The target was a SipL SPOCS domain-containing protein from Bacillota, and the sequence used may represent just one domain of it. Its binding site was a largely hydrophobic surface of strands and loops, with a few polar side chains among the nonpolar ones.

Target sequence: MVEKGILTGFSFRESFITPLFIINTPVLLAEMNLRIDDAEDRVWLNGMVNWAVVAPEAAGTVDLLFEILRENTLIYSIAQSASYYPGGVLLLNAQLQHVDDNPLAGGGVIPAPVRYQLRVTPLSVPSGVQVATVSQTFVASELKATEL

Starting minibinder, 63 residues: MKKLSKKEEEELRKRAKETIPKKMVKLFKRLFTEMLGWDAYEEDGYLFVQTKKGEPLFALKIN

Structure prediction before any mutation:
Amino acid sequence: MVEKGILTGFSFRESFITPLFIINTPVLLAEMNLRIDDAEDRVWLNGMVNWAVVAPEAAGTVDLLFEILRENTLIYSIAQSASYYPGGVLLLNAQLQHVDDNPLAGGGVIPAPVRYQLRVTPLSVPSGVQVATVSQTFVASELKATEL
Amino acid sequence: MKKLSKKEEEELRKRAKETIPKKMVKLFKRLFTEMLGWDAYEEDGYLFVQTKKGEPLFALKIN
Repeated sequence: MVEKGILTGFSFRESFITPLFIINTPVLLAEMNLRIDDAEDRVWLNGMVNWAVVAPEAAGTVDLLFEILRENTLIYSIAQSASYYPGGVLLLNAQLQHVDDNPLAGGGVIPAPVRYQLRVTPLSVPSGVQVATVSQTFVASELKATEL
Repeated sequence: MKKLSKKEEEELRKRAKETIPKKMVKLFKRLFTEMLGWDAYEEDGYLFVQTKKGEPLFALKIN
């Protein structure tokens, strides 16, 4: 089956002007609303996070979970780890791509605002190392599938 | 390297929410300059970061 995707909604956030430090609690990286105008539409979500590890004195491993939420419900995640050595500075990139095929969770009055969030949750961040985001991009595209 | 204007520095100081230990300043400068391609300098207890064209990005307080 061949489908044509018609863009019916678009929202995005970018931030590359303030690092966010990740210690021991989840950090909200970006959030946006998308007005859904058809319950049958899908939302293509794209996230990118540049993050860094700064380790002056010790070796170790940082484990992070990058998350996409819809209305506070986790709908997609990827885990990423980085091993560091003393005096190390690492720059890393996480990319998330997901299709939300039920953006209204089976209900709601259209057009409906749907909130999407990009979040990072530290799974392990040892003491003595600094972990920060450097920049992030988060995009939501509402697509109506029409059979060709 | 052209430093930010005093007005630009003050705006970045007002927005600065993160603090780095003094012992980490050299490593953060390496991150921002060598790896990310920006310019950075210390002044008045802050690490100021700007683009190569001199556009302000952010500042980190040095503890």

All structures and binding effects here came from computer models of the interface, not from measurements. Each candidate was made from the best design so far, called the parent, and compared with it. Mutations were carried forward only when a candidate became the new parent.

## Candidate 1: Leu27Phe

Leu27Phe, in the binder's second helix, was predicted to impair binding. Leucine had rested against target Val54, Pro56 and Val89, whereas phenylalanine met Ile17, Pro19 and Val134, with the binder sitting differently. The ring may have been too bulky for the original spot.

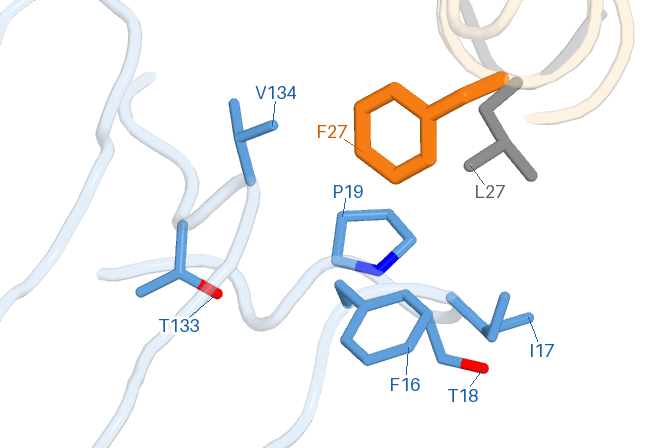
Leu27Phe near target Ile17, Pro19 and Val134, with the old binder overlaid on the new pose (old side chain gray, new one orange, target residues blue). These views use one predicted model apiece and draw its polar contacts as dashes; the description keeps to bonds found in a majority of the models.

## Candidate 2: Leu57Tyr

Predicted binding was reduced by Leu57Tyr, in the binder's fourth strand. Leucine had only grazed target Phe16 and Ile17, and the mutant could not be placed reliably. A large ring with a polar tip perhaps fitted poorly there.

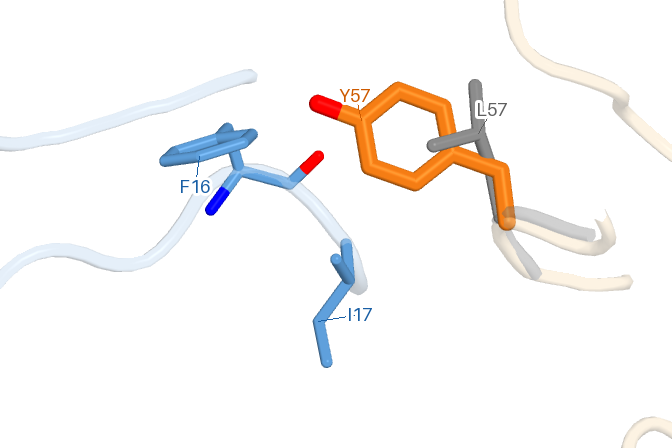
Leu57Tyr overlaid on the parent's pose, beside target Phe16 and Ile17.

## Candidate 3: Phe58Leu

Next along that strand, Phe58Leu was predicted to diminish binding. The ring had covered target Ile17, Thr18 and Pro19, and without it the binder's position was uncertain. Leucine probably offered too little surface for this stretch.

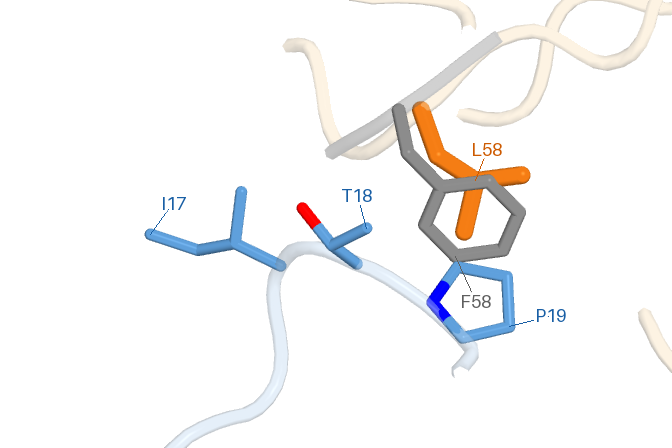
Phe58Leu with target Ile17, Thr18 and Pro19.

## Candidate 4: Glu18Tyr

Glu18Tyr, in the binder's first strand, was predicted to improve binding. Glutamate had touched target Phe21 and hydrogen-bonded to its backbone. Tyrosine did both and also reached Leu20, suggesting that a ring suited this nonpolar loop better than a charge. Binder Lys23 also gained packing against target Glu57. This candidate became the parent.

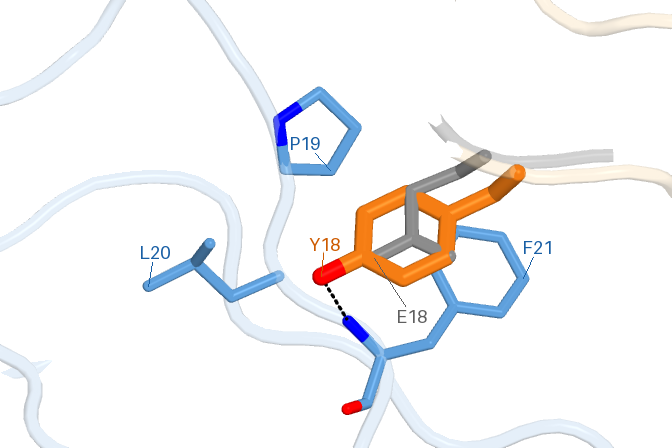
Glu18Tyr with target Pro19, Leu20 and Phe21.

## Candidate 5: Tyr18Val

With Tyr18Val at the same position, predicted binding was sharply reduced. Tyrosine had engaged target Leu20 and Phe21, while valine yielded no dependable arrangement. Hydrophobicity alone seemed insufficient, perhaps because valine lacked the reach.

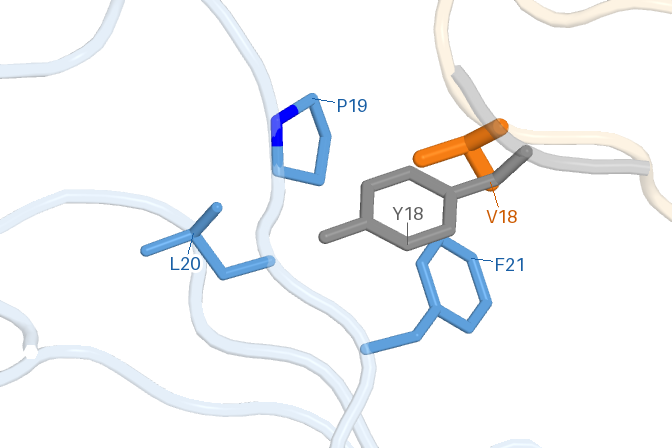
Tyr18Val with target Pro19, Leu20 and Phe21.

## Candidate 6: Lys14Glu and Arg30Lys

Together, Lys14Glu in the binder's first helix and Arg30Lys in its second were predicted to boost binding. Position 14 had no consistent target contact before or after. Arg30 had brushed target Gly87 and Val89, and lysine brushed only Val89. These contacts did not explain the gain, and neither mutation was tested alone. Both passed into the new parent.

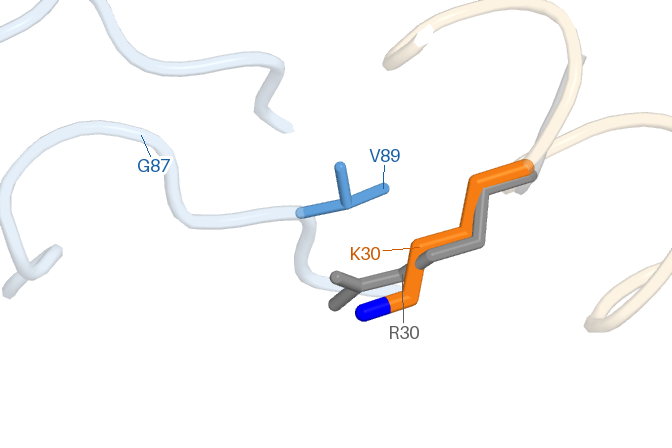
Arg30Lys near target Gly87 and Val89.

## Candidate 7: Thr33Glu

Thr33Glu, in the binder's second helix, was predicted to impair binding. Neither side chain made lasting contact with the target. Binder Met24 lost its contact with target Val54, but the link to the mutation was unclear.

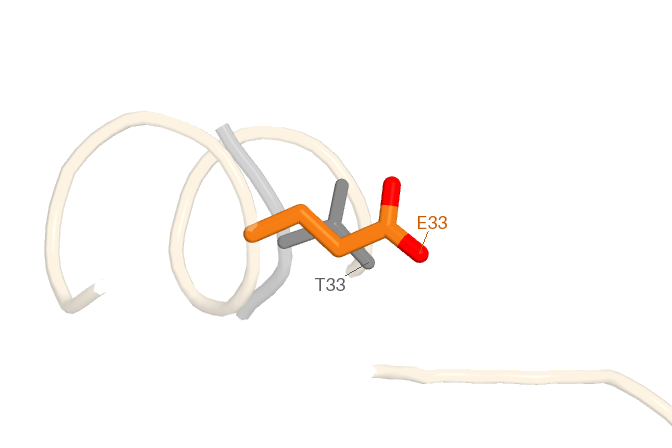
Thr33Glu, with no target residue close enough to draw.

## Candidate 8: Phe28Leu and Met35Leu

Pairing Phe28Leu with Met35Leu in the same helix was predicted to diminish binding greatly. Phe28 had nestled among target Phe21, Val54 and Gln130, and Met35 had lain along Val89, Leu90 and Leu91. The mutant had no trustworthy placement. Losing the ring, methionine's flexible length or both could have been responsible.

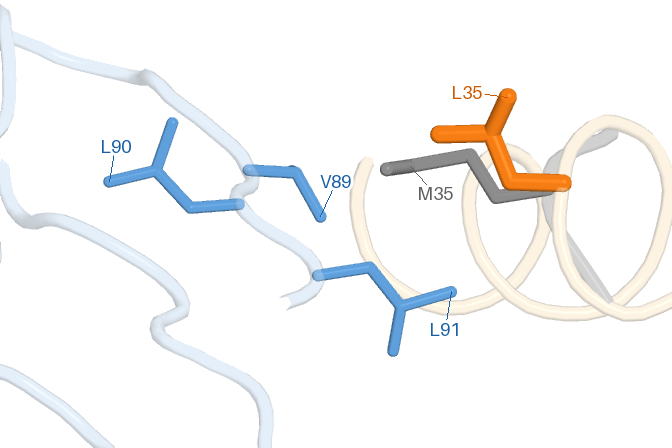
Met35Leu overlaid on the parent's pose, beside target Val89, Leu90 and Leu91.

## Candidate 9: Trp38Leu

Predicted binding was improved by Trp38Leu, in a binder loop. Tryptophan had merely skimmed target Phe16 and Val134. Leucine settled against target Ile17, as did binder Leu57, so the smaller side chain may have allowed a closer fit. This became the parent.

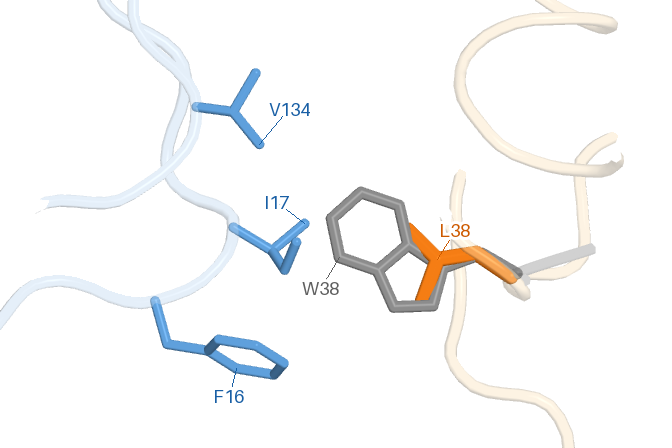
Trp38Leu with target Phe16, Ile17 and Val134.

## Candidate 10: Met24Arg

Met24Arg, in the binder's second helix, was predicted to impair binding. Methionine had pressed against target Val54, Ala55 and Gln130. Arginine instead touched Pro56 and hydrogen-bonded to Gln130 and the Gly128 backbone. Those bonds apparently did not repay the lost nonpolar packing.

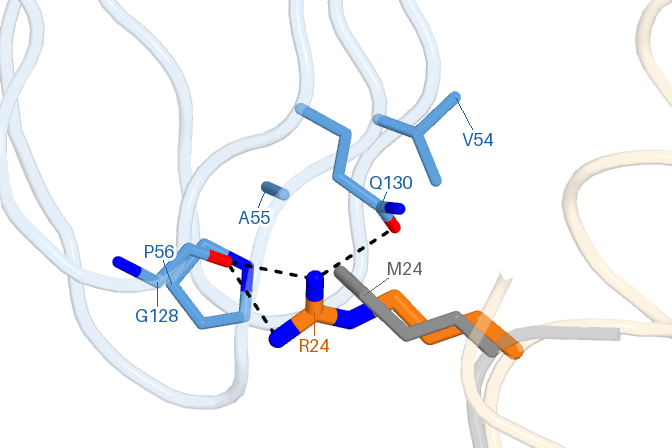
Met24Arg with target Val54, Ala55, Pro56, Gly128 and Gln130.

## Candidate 11: Leu36Tyr and Leu38Val

Leu36Tyr in the binder's second helix and Leu38Val in the following loop were predicted to impair binding severely. Leu36 had contacted target Leu91 and Val134, and Leu38 had met Ile17. No reliable complex emerged afterward. Crowding by tyrosine and valine's shorter reach were both plausible causes.

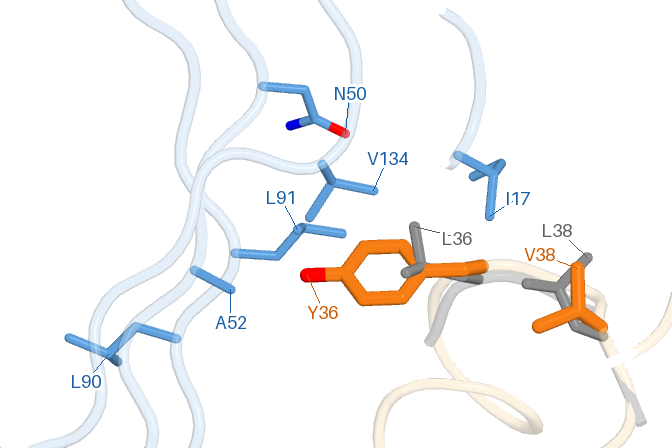
Leu36Tyr and Leu38Val overlaid on the parent's pose, near target Ile17, Leu91 and Val134.

## Candidate 12: Thr19Leu and Leu38Val

When Leu38Val came instead with Thr19Leu, in the binder's first strand, predicted binding was reduced. Valine still reached target Ile17, and position 19 went from a faint touch on target Gln130 to a backbone hydrogen bond with it.

Elsewhere, binder Lys23 gained a salt bridge to target Glu57 and binder Leu27 reached Pro56, while binder Pro21 and Met24 lost target Gln130 and Ala55, respectively. The decline could not be assigned to either mutation.

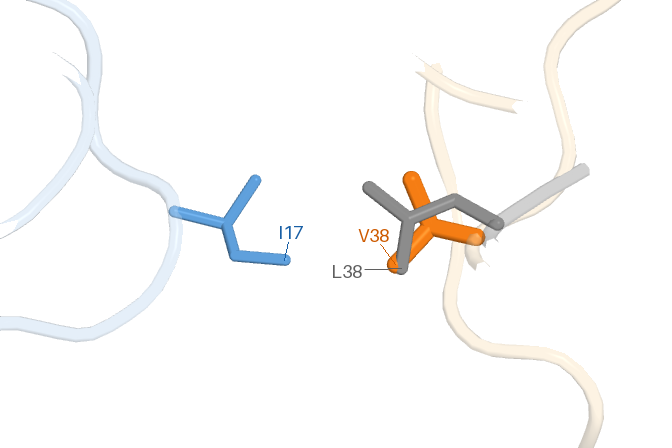
Leu38Val beside target Ile17.

## Candidate 13: Phe58Met

Phe58Met, in the binder's fourth strand, was predicted to diminish binding. Phenylalanine had spanned target Ile17 and Pro19, but methionine held only Pro19. Alongside the earlier leucine result, this suggested that the ring's breadth mattered.

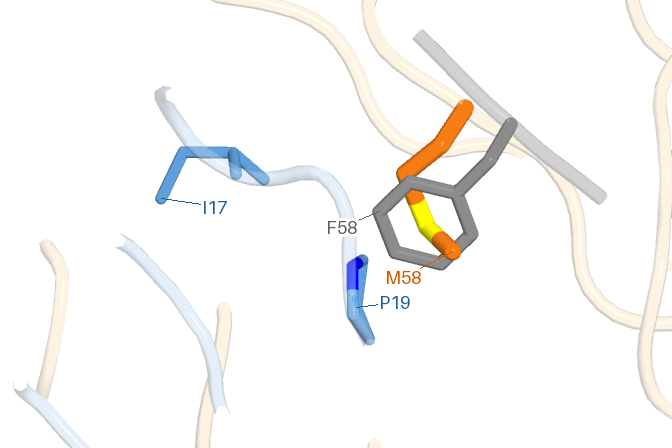
Phe58Met with target Ile17 and Pro19.

## Candidate 14: Met24Trp and Phe28Ser

With Met24Trp and Phe28Ser in the binder's second helix, predicted binding was greatly reduced. The original residues had shared target Val54 and Gln130, with Met24 also touching Ala55 and Phe28 touching Phe21. The mutant's binding mode was unresolved. Tryptophan may have crowded this patch, or serine may have left a hollow.

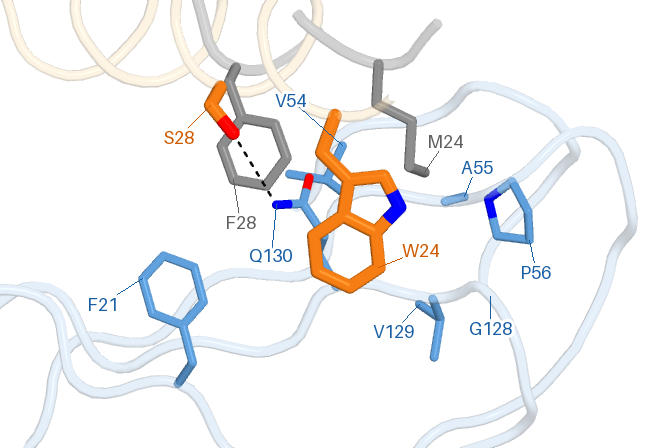
Met24Trp and Phe28Ser near target Phe21, Val54, Ala55 and Gln130.

## Candidate 15: Ile20Gln

Ile20Gln, in the binder's first strand, was predicted to impair binding strongly. Glutamine kept isoleucine's contact with target Phe21 and added packing and a hydrogen bond with Gln130. Binder Lys23 and Leu27 gained target Glu57 and Pro56, while binder Pro21 and Met24 lost Gln130 and Ala55. These trades did not clearly explain so large a drop, though partly burying a polar amide may have been costly.

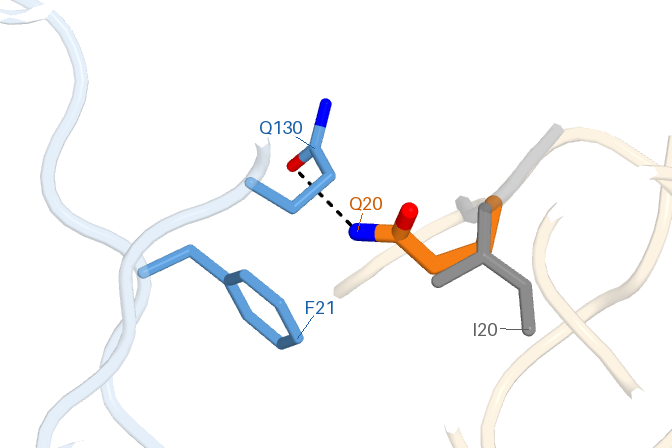
Ile20Gln with target Phe21 and Gln130.

## Candidate 16: Ile20Glu

At the same position, Ile20Glu was predicted to diminish binding sharply. Isoleucine had leaned on target Phe21, while the glutamate version could not be positioned with confidence. Both polar replacements thus pointed to a preference for a nonpolar neighbor beside that ring.

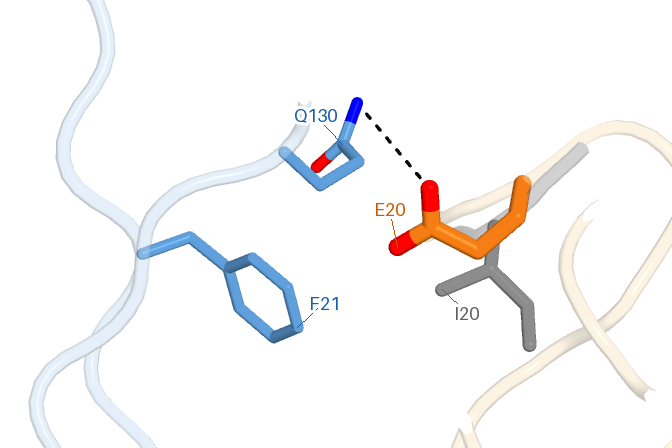
Ile20Glu with target Phe21 and Gln130.

## Candidate 17: Leu57Met and Leu60Ile

After Leu57Met and Leu60Ile in the binder's fourth strand, predicted binding was essentially unchanged. Methionine preserved the contact with target Ile17, while isoleucine loosened the one with Phe21. Binder Lys23 gained target Pro56 and Glu57, possibly offsetting contacts lost by binder Pro21, Met24 and Phe58. The parent was retained.

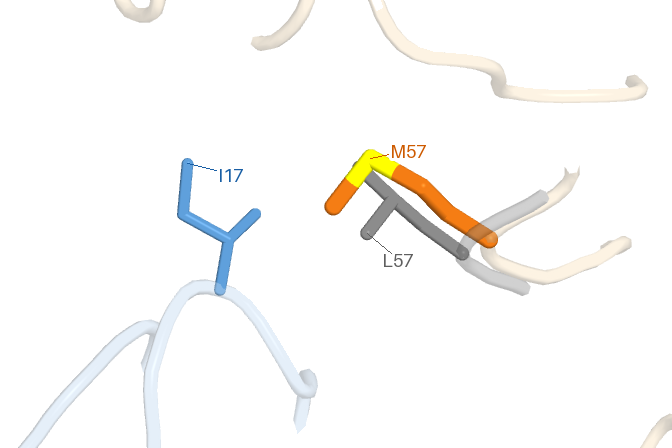
Leu57Met beside target Ile17.

## Candidate 18: Leu27His

Leu27His, in the binder's second helix, was predicted to impair binding. Both side chains touched target Val54, Gly87 and Val89, so the contacts alone gave no explanation. As with phenylalanine earlier, a rigid ring may have fitted less well than leucine, and histidine was also more polar.

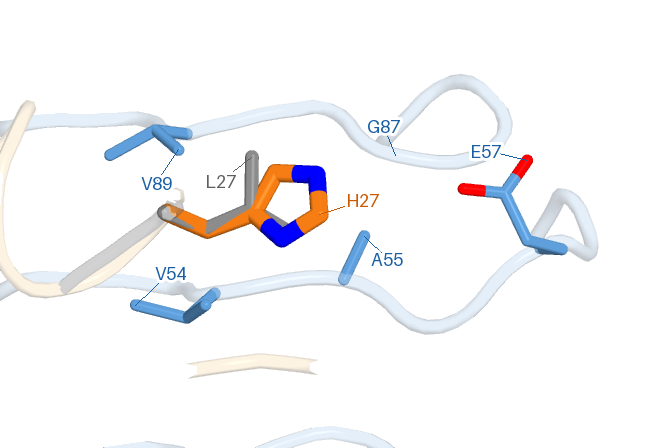
Leu27His near target Val54, Gly87 and Val89.

## The resulting design

The best design was candidate 9, carrying Lys14Glu, Glu18Tyr, Arg30Lys and Trp38Leu. Its predicted binding was greatly improved over the start, and its interface was modelled with confidence.

Final sequence: MKKLSKKEEEELRERAKYTIPKKMVKLFKKLFTEMLGLDAYEEDGYLFVQTKKGEPLFALKIN

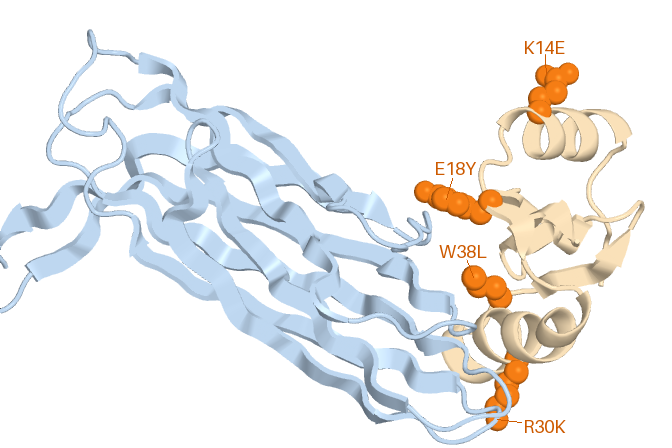
The final complex, with the target pale blue, the binder pale orange and side chains that differ from the start as orange spheres.

## What this target wants

The predictions favored a broad hydrophobic face with closely fitted side chains. On the binder's second helix, Met24, Leu27 and Phe28 surrounded target Val54, while Leu31, Met35 and Leu36 covered the patch formed by Ala52, Val89 to Leu91 and Val134. Around target Leu20 and Phe21, the preferred binder residues were an aromatic tyrosine at 18 and a nonpolar isoleucine at 20, supported by Leu60. Around target Ile17 and Pro19, they were phenylalanine at 58, leucine rather than tryptophan at 38, and a medium-sized nonpolar residue at 57.

The predictions disfavored rings at binder positions 27 and 57, smaller replacements for the aromatics at 18 and 58, polar or charged residues at 20 and 24, and glutamate at 33. Changes at 28, 35 and 36 also fared badly, though they were tested only in pairs. Where a nonpolar side chain was traded for new hydrogen bonds, the predictions favored keeping the nonpolar one.